# Mutating a nanobody against a limpet CARD protein

The target, a CARD domain-containing protein from Patella caerulea (possibly just one domain of it): MQKQSSERIPDEHMAILQPHHDYMLDKIDPEPIVHSMFSKEIFSLDDKEQVLKADNRRNKMVIFLKLLYRSGSNAYPVFYEALENSGYVEMIKLFDDQDKQNRTSEPTFDLK

The starting binder, a 112-residue nanobody: EVQLVESGGGLVQAGGSLRLSCVASGITIDDDLMAWYRQPPGNERDWVATIMDESAPYADSVKGRFTVSRDNAKNTLYLQMNSLEPEDTATYYCWDFDNDIWGQGTLVTVSS

Folding the sequences together gives this model.
């Protein structure tokens, strides 16, 4: 059923998400997002049900992020697309700005 | 009773070093996604660093100066802070993301 690997979200994606963890807890409704994560096979059925059963929006998001950070390399791209499709334009801007900042602060090498 | 208790803060001159500790009780933090945040006087909390297994993303402002680590035998998270600057002045908090539990904070004051 699940081709499940314990592979975690890559460090480069974590560095985009972590500065905004508190914002996501405060602002995101995980219900429409979790359905996308399930349909794209990032989350299992059990994962989706754990999120939806939590008491309130914040606690749903706590469970959602716990699962997201332990998902594989496709977790962030699928999450990004789900947020975009749900109209979370401010969150997308924060992610895009963070990614740009992260690239600027790291050593760069010319491609050959 | 579940608690995170930070310690190790204090007054230090610019250029100095401090090591902060976050001791957990009532839970085991071995596999938890843990983070350090800081709240400068009169400002909102800012993300500092997160530890997940062997990797630890850092905020740009602290990269190369701060190091997060975990000692599972002592159920303790550490933040080693080197080359401290006045803008590092803040109350430092540890946060267990998986359980959504904050410590009470430890004050760091960096004088010029």
């Amino acid at each position: 059923m699940q081709k499940q690997s314990s592979e975690r979200i890559p460090d480069e994606h974590m560095a985009i998400l972590q500065p905004h963890h508190d914002y996501m807890l405060d602002k995101i409704d995980p219900e429409p997002i979790v359905h996308s994560m399930f349909s794209k096979e990032i989350f299992s059925l059990d994962d989706k049900e754990q999120v939806l059963k939590a008491d309130n929006r914040r606690n749903k998001m706590v469970i959602f992020l716990k699962l997201l950070y332990r998902s594989g390399s496709n977790a962030y791209p699928v999450f990004y697309e789900a947020l975009e499709n749900s109209g979370y334009v401010e969150m997308i801007k924060l992610f895009d700005d963070q990614d740009k900042q992260n690239r600027t602060s790291e050593p760069t090498f010319d491609l050959k | 009773e579940v608690q995170l208790v930070e310690s190790g803060g204090g007054l230090v001159q610019a250029g100095g070093s401090l090591r902060l500790s976050c001791v957990a009780s009532g839970i085991t933090i071995d596999d938890d996604l843990m983070a350090w945040y800081r709240q400068p006087p009169g400002n909102e909390r800012d993300w500092v660093a997160t530890i997940m297994d062997e990797s630890a993303p850092y905020a740009d402002s602290v990269k190369g100066r701060f190091t997060v680590s975990r000692d599972n035998a002592k159920n303790t998270l550490y933040l080693q802070m080197n080359s401290l600057e006045p803008e590092d002045t803040a109350t430092y908090y540890c946060w267990d993301f998986d359980n959504d539990i904050w410590g009470q904070g430890t004050l760091v004051t960096v004088s010029s």

The site was mostly helical. On the target, Arg8, Asp11, Ala15 and Gln18 met the nanobody's CDR2, while Gln18 and Pro19 met its framework. The target's His21, Asp22, Leu25, Arg58, Val62 and Lys66 faced CDR3, Tyr69 faced CDR1, and Arg70 touched both of those loops. Numbering is sequential along each chain, with no antibody scheme applied.

Every structure and outcome here was computed, and none was tested by experiment. Each mutant was made from the running best, initially the starting nanobody, and compared with it.

1. The first mutant combined D31T in CDR1 with T50P and S55A in CDR2. Asp31's backbone had hydrogen-bonded to the target's Arg70, and the two hydroxyl-bearing residues, Thr50 and Ser55, to its Gln18 and Asp11. The trio likely disfavored complex formation, and strongly. No reliable bound arrangement emerged. Losing two hydroxyls or stiffening CDR2 with proline could have been responsible, but the mutations could not be separated.

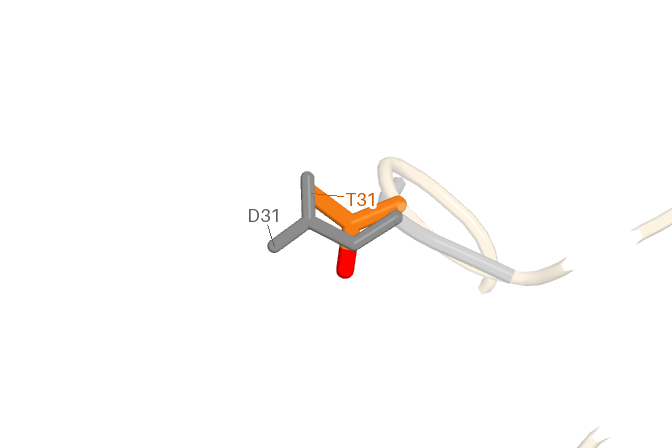
D31T with the mutant overlaid on the earlier pose and no target residue near enough to draw; close-ups show old side chains in gray, new ones in orange and target residues in blue. These views use one predicted model apiece and draw its polar contacts as dashes; some don't hold up in repeat predictions, and the text doesn't count them.

2. D31E, L33Y and T50I came together, replacing the residues that touched the target's Arg70, Tyr69 and Gln18, respectively. Scoring suggested much poorer binding. Again the model could not place the nanobody with confidence. Both mutants so far had removed Thr50's hydroxyl, which made it a suspect, though the bulk of the binder's new Tyr33 might also have mattered.

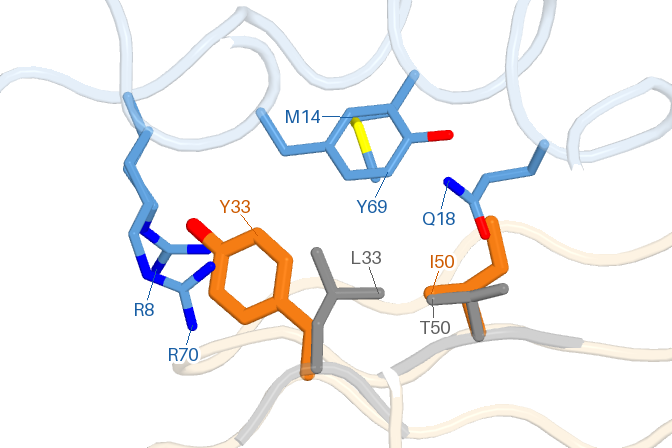
L33Y and T50I overlaid on the earlier pose, with target residues Arg8, Met14, Gln18, Tyr69 and Arg70.

3. T28N changed a CDR1 threonine that had no consistent contact with the target. Predicted binding improved, and this mutant became the running best. Asn28 made no lasting contact either, so the interface did not explain the gain. An effect on the loop's shape was one possibility.

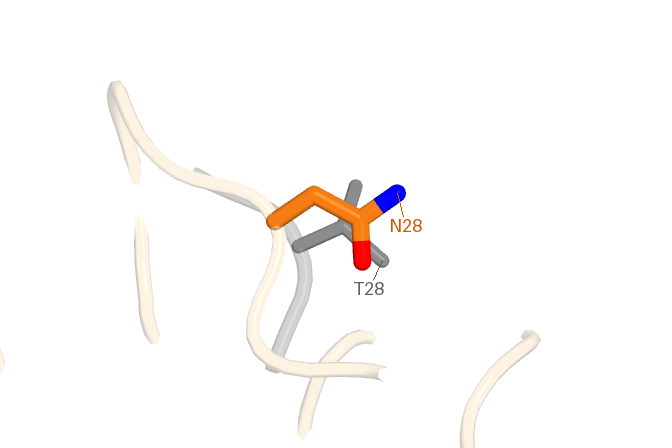
T28N, with no target residue near enough to draw.

4. D31E, now alone, lengthened the residue whose backbone bonded to the target's Arg70. Per the model, it probably left recognition intact, and it was not adopted. Glu31 made the same bond, as expected for a contact that did not use the side chain. This shifted suspicion in mutant 2 toward L33Y and T50I.

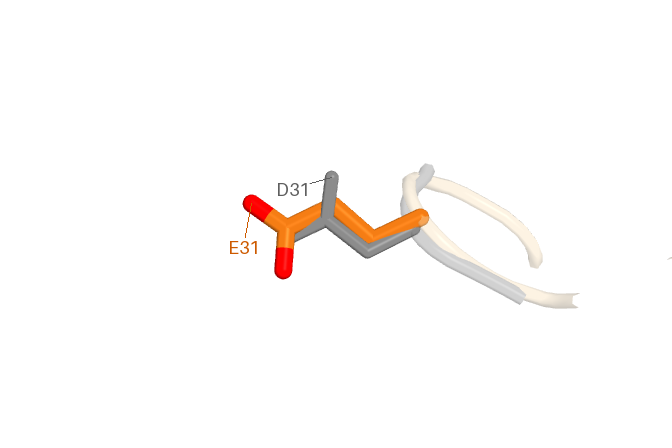
D31E, with no target residue within drawing range.

5. M52F and D53E in CDR2 were joined by F97L in CDR3. Met52 had rested against the target's Arg8 and Tyr69, Asp53 had formed a salt bridge with Arg8, and Phe97 had lain against Gln18 and His21. The combination likely favored complex formation by a wide margin, and it became the running best. Phe52 now met the target's Arg8 and Arg70, Glu53 only grazed Arg8, and Leu97 kept just His21. An aromatic ring can pair well with arginine's flat, charged end, but no single mutation could be credited.

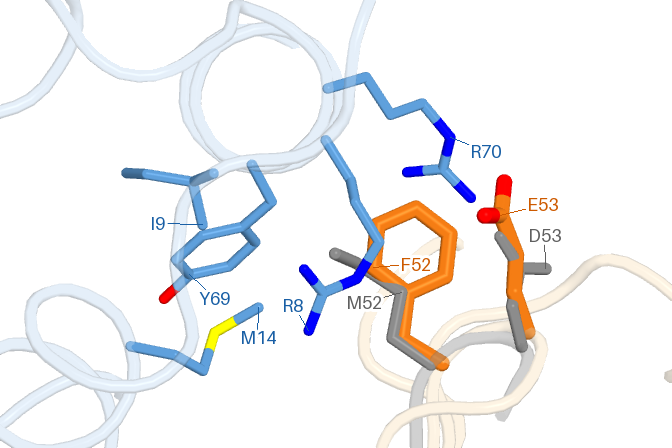
M52F and D53E, with target residues Arg8, Ile9, Met14, Tyr69 and Arg70.

6. D98E added one methylene to a CDR3 aspartate that leaned on the target's Lys66 and formed a salt bridge with Arg70. Scoring it suggested poorer binding, so Asp98 stayed. Glu98 kept both interactions, leaving no obvious cause. Perhaps the longer, more flexible chain held the charge in place less well.

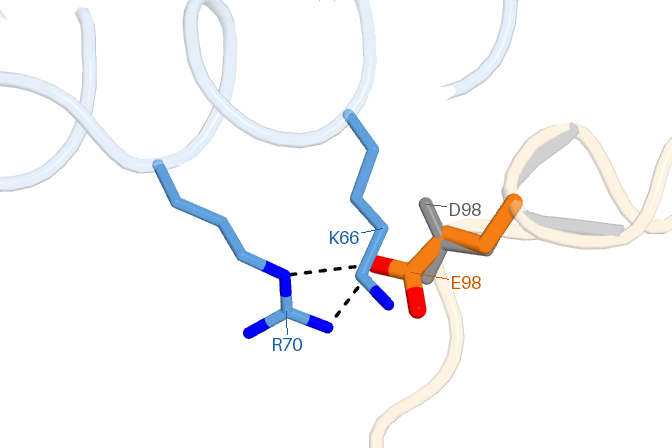
D98E beside the target's Lys66 and Arg70.

7. E53W put a large aromatic where Glu53 had only brushed the target's Arg8. Binding was predicted to suffer, and the mutation was dropped. Trp53 reached the target's Ser5, Glu7 and Arg8, but extra contact with this polar stretch near the N-terminus may not have repaid the loss of a negative charge beside an arginine.

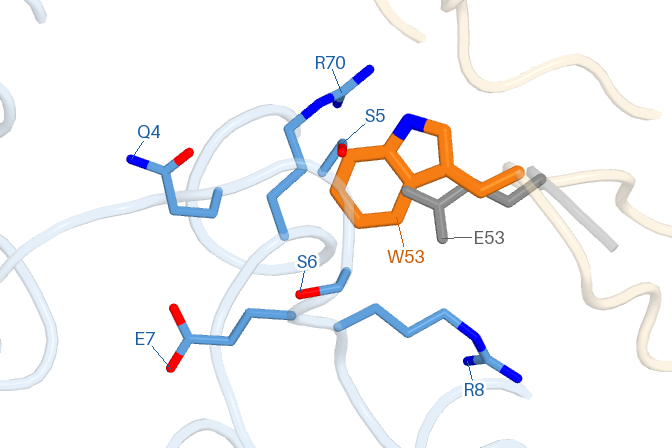
E53W, with the target's Gln4 through Arg8, and Arg70.

8. A35S added a hydroxyl to a CDR1 residue at the fringe of the target's Gln18. Per the model, recognition was probably unchanged, and Ala35 remained. Ser35 found no steady partner. Nearby contacts shuffled, with the binder's Tyr37 trading its bond to the backbone of target Gln18 for contact with Asp22, apparently to no net effect.

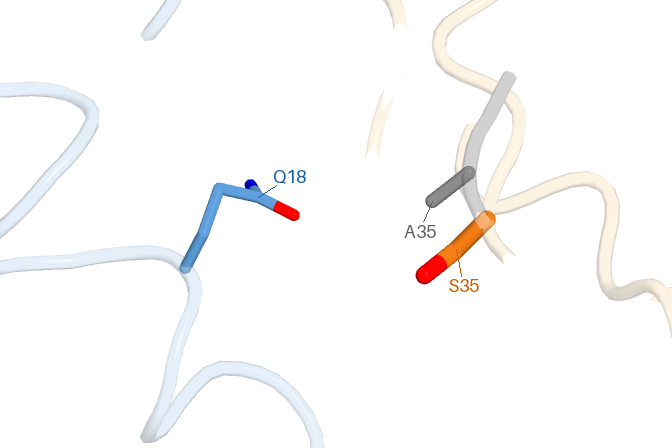
A35S near the target's Gln18.

9. D100W replaced a CDR3 aspartate that paired with the target's Arg58 and touched Val62. It likely disfavored complex formation and was set aside. Trp100 spread across the target's His21, Leu25, Val62, Leu65 and Lys66, but the salt bridge was gone, and the binder's Trp95 and Leu97 changed partners. The added hydrophobic contact apparently did not cover those costs.

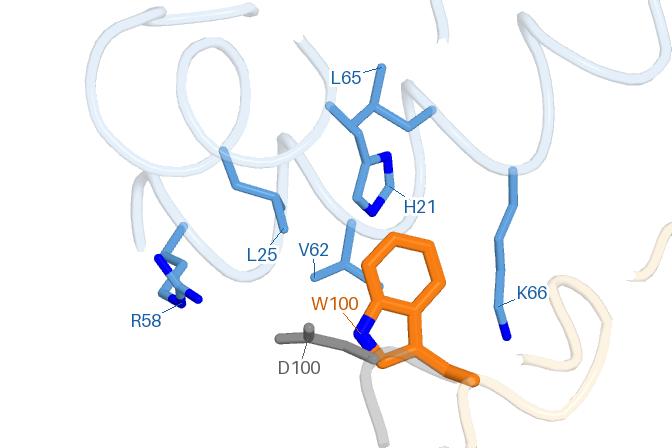
D100W among the target's His21, Leu25, Arg58, Val62, Leu65 and Lys66.

10. This mutant carried T50V, L97V and D100Y. The old residues had hydrogen-bonded to the target's Gln18, touched His21 and paired with Arg58, respectively. Scoring suggested far poorer binding, and the running best stood. No trustworthy complex was found. Valine has threonine's shape without its hydroxyl, so Thr50 was again implicated, though losing Asp100's charge and shortening Leu97 could also have contributed.

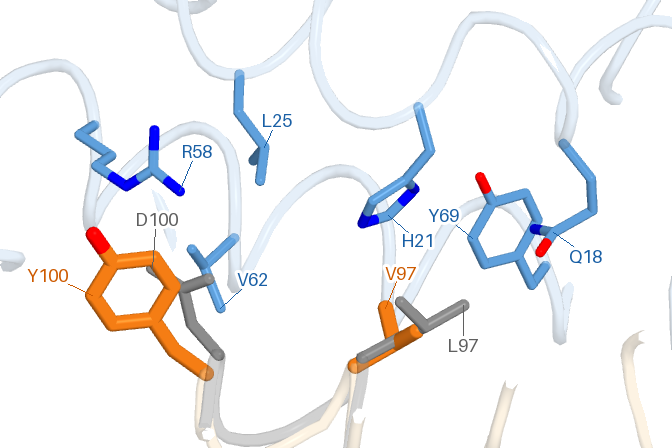
D100Y and L97V overlaid on the earlier pose, with target residues Gln18, His21, Leu25, Arg58, Val62 and Tyr69.

11. D32S in CDR1 came with F52Y and P57R in CDR2. Asp32 had skimmed the target's Arg70, Phe52 had met Arg8 and Arg70, and Pro57 had sat against Asp11 and Met14. Predicted binding suffered badly, and none was kept. Ser32 still skimmed the target's Arg70, and Tyr52 gained hydrogen bonds to both arginines. Arg57, however, touched only the target's Ala15, and the binder's Ser55 lost its bond to Asp11. A disturbed CDR2 or more positive charge facing an arginine-rich site might explain the result.

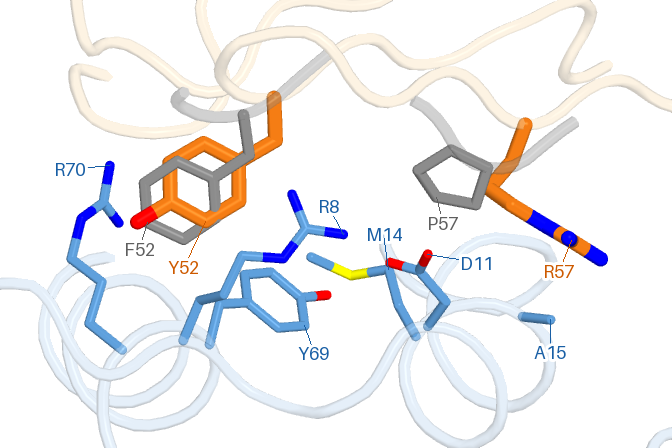
F52Y and P57R, with target residues Arg8, Asp11, Met14, Ala15, Tyr69 and Arg70.

12. F52W enlarged the ring lying against the target's Arg8 and Arg70. Per the model, it probably left recognition as it was, so Phe52 stayed. Trp52 kept both arginines and added the target's Met14 and Tyr69. There seemed to be room for a larger ring, but no reward for it.

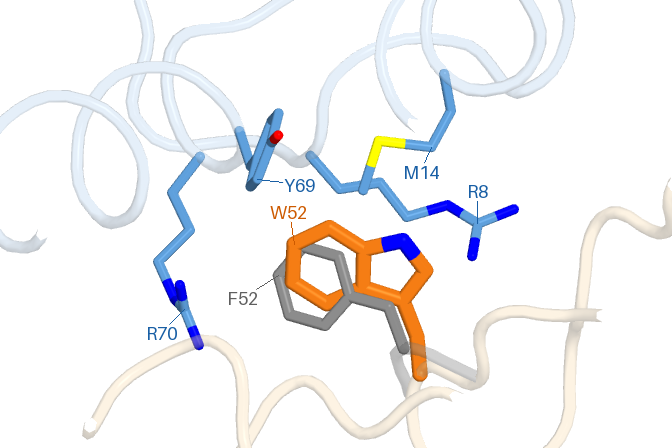
F52W among the target's Arg8, Met14, Tyr69 and Arg70.

13. D98L swapped the aspartate beside the target's Lys66 and Arg70 for a hydrophobic residue of similar shape. It likely weighed heavily against complex formation and was discarded. Leu98 still touched the target's Lys66, but Arg70 lost both its salt bridge and its bond to the backbone of the binder's Asp31. The carboxylate may have held that arginine in position for CDR1.

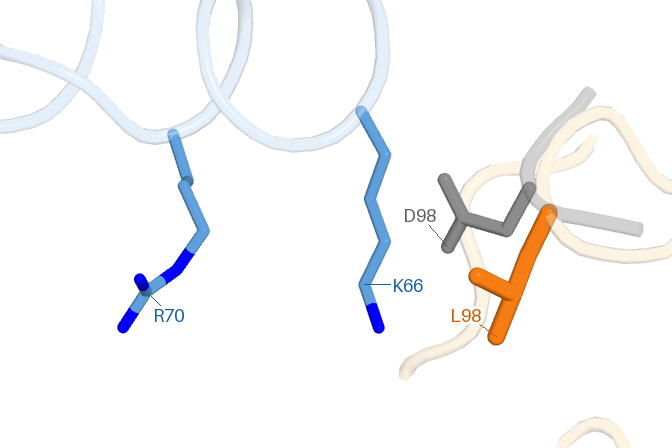
D98L beside the target's Lys66 and Arg70.

14. D98P placed a backbone-restricting ring at the same contact with the target's Lys66 and Arg70. Scoring it suggested much weaker binding, and Asp98 remained. Pro98 made only slight contact with the target's Val62, while the binder's Leu97 moved from His21 to Leu65 and Lys66. Both uncharged replacements had fared worse than glutamate, pointing to charge as the main need, with loop distortion a possible extra cost here.

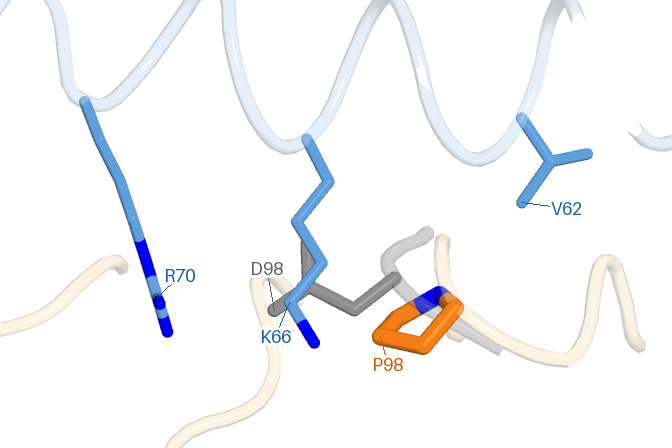
D98P, with the target's Val62, Lys66 and Arg70.

15. D100S put a small, neutral residue in place of the aspartate at the target's Arg58 and Val62. Predicted binding fell sharply, so it was not carried forward. Ser100 lost the salt bridge and scarcely reached the target's Val62. Tryptophan had lost the same bridge with a smaller penalty, perhaps because its packing offered partial compensation.

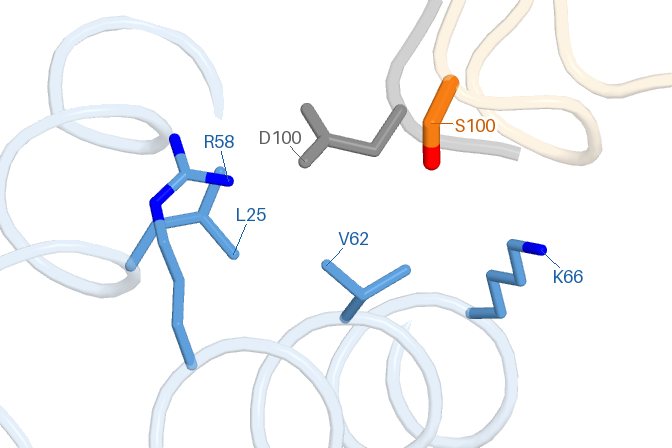
D100S, with the target's Leu25, Arg58, Val62 and Lys66.

16. L33H introduced a polar ring where Leu33 in CDR1 had rested on the target's Tyr69. Per the model, recognition probably held steady, and Leu33 was retained. His33 touched the target's Tyr69 and Arg70, while the binder's Ser55 lost a bond to Arg8. The position did not seem to demand a strictly hydrophobic side chain.

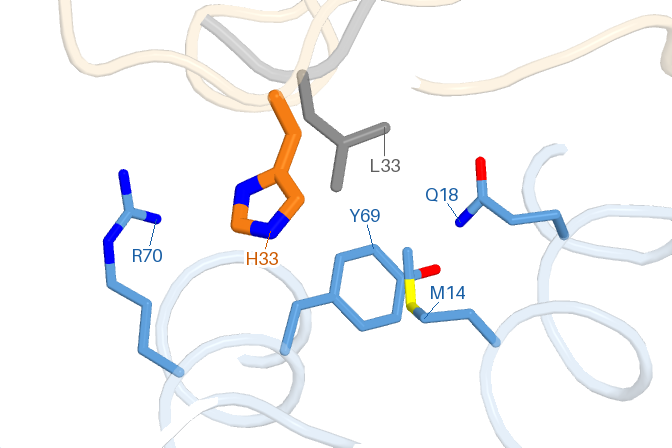
L33H, with the target's Met14, Gln18, Tyr69 and Arg70.

17. S55E added a charge where Ser55 had hydrogen-bonded to both Arg8 and Asp11 of the target. It likely left complex formation unaffected and was not taken up. Glu55 formed a salt bridge with the target's Arg8 but sat close to its negatively charged Asp11. Attraction and repulsion may have canceled, whereas serine's neutral hydroxyl could serve both neighbors.

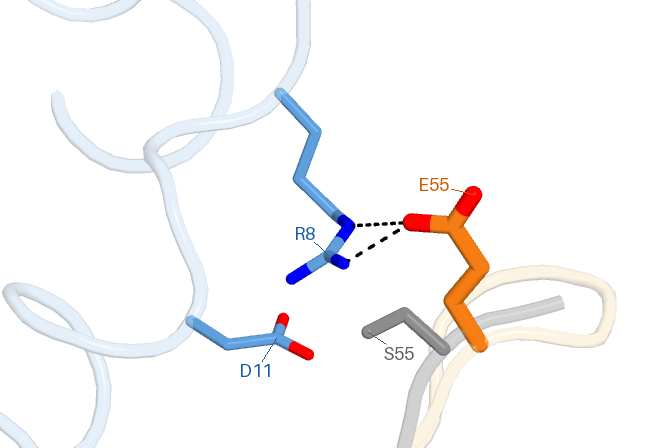
S55E with the target's Arg8 and Asp11.

18. P57F replaced the CDR2 proline lying against the target's Asp11 and Met14. Scoring it suggested better binding, and it became the running best. Phe57 covered both residues plus the target's Ala15. The binder's Phe52 also reached Met14, and its Glu53 formed a salt bridge with Arg8. The broad ring probably suited the small hydrophobic patch on this helix.

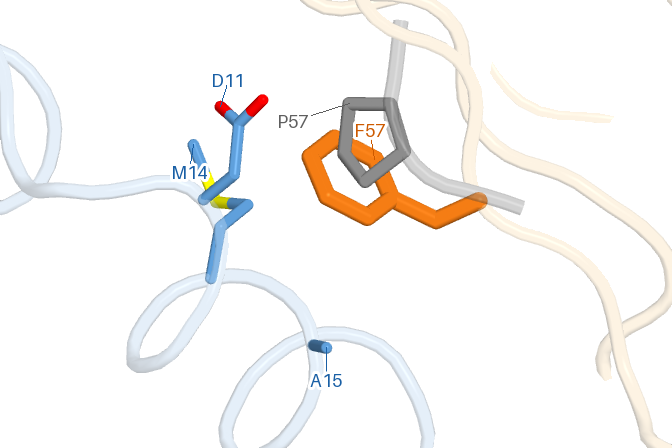
P57F against the target's Asp11, Met14 and Ala15.

The best design overall carried T28N, M52F, D53E, P57F and F97L. It was predicted to bind far better than the start, with a confidently modelled interface.

Final sequence: EVQLVESGGGLVQAGGSLRLSCVASGINIDDDLMAWYRQPPGNERDWVATIFEESAFYADSVKGRFTVSRDNAKNTLYLQMNSLEPEDTATYYCWDLDNDIWGQGTLVTVSS

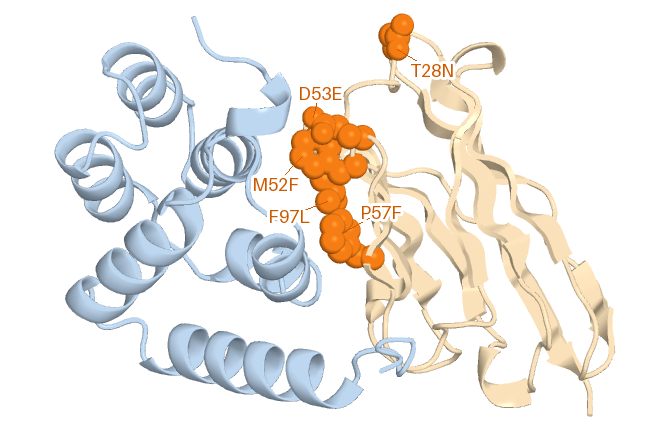
The final complex, with the target in pale blue, the binder in pale orange and the side chains that differ from the start as orange spheres.

For this target, the predictions favored short acidic side chains in CDR3: Asp98 against the target's Arg70 and Asp100 against its Arg58. Every replacement tried at those positions lowered predicted binding, especially the neutral ones at 98 and serine at 100. Beside them, the binder's Trp95 and Leu97 covered the target's His21, with Trp95 extending to Asp22 and Leu25, though neither was mutated alone.

In CDR2, the predictions favored phenylalanine at 57, over the target's Met14 and Ala15, and accepted phenylalanine or tryptophan at 52, against Arg8 and Arg70. Glutamate was preferred to tryptophan at 53, and serine sufficed at 55. Thr50, bonded to the target's Gln18, looked worth keeping, since every mutant lacking it lost a reliable pose, although each carried other mutations too. In CDR1, Asn28 was favored for unclear reasons, and positions 31, 33 and 35 tolerated modest changes. The main thing the predictions argued against was trading an acidic residue near one of the target's arginines for bulk, even when the larger side chain touched more of the surface.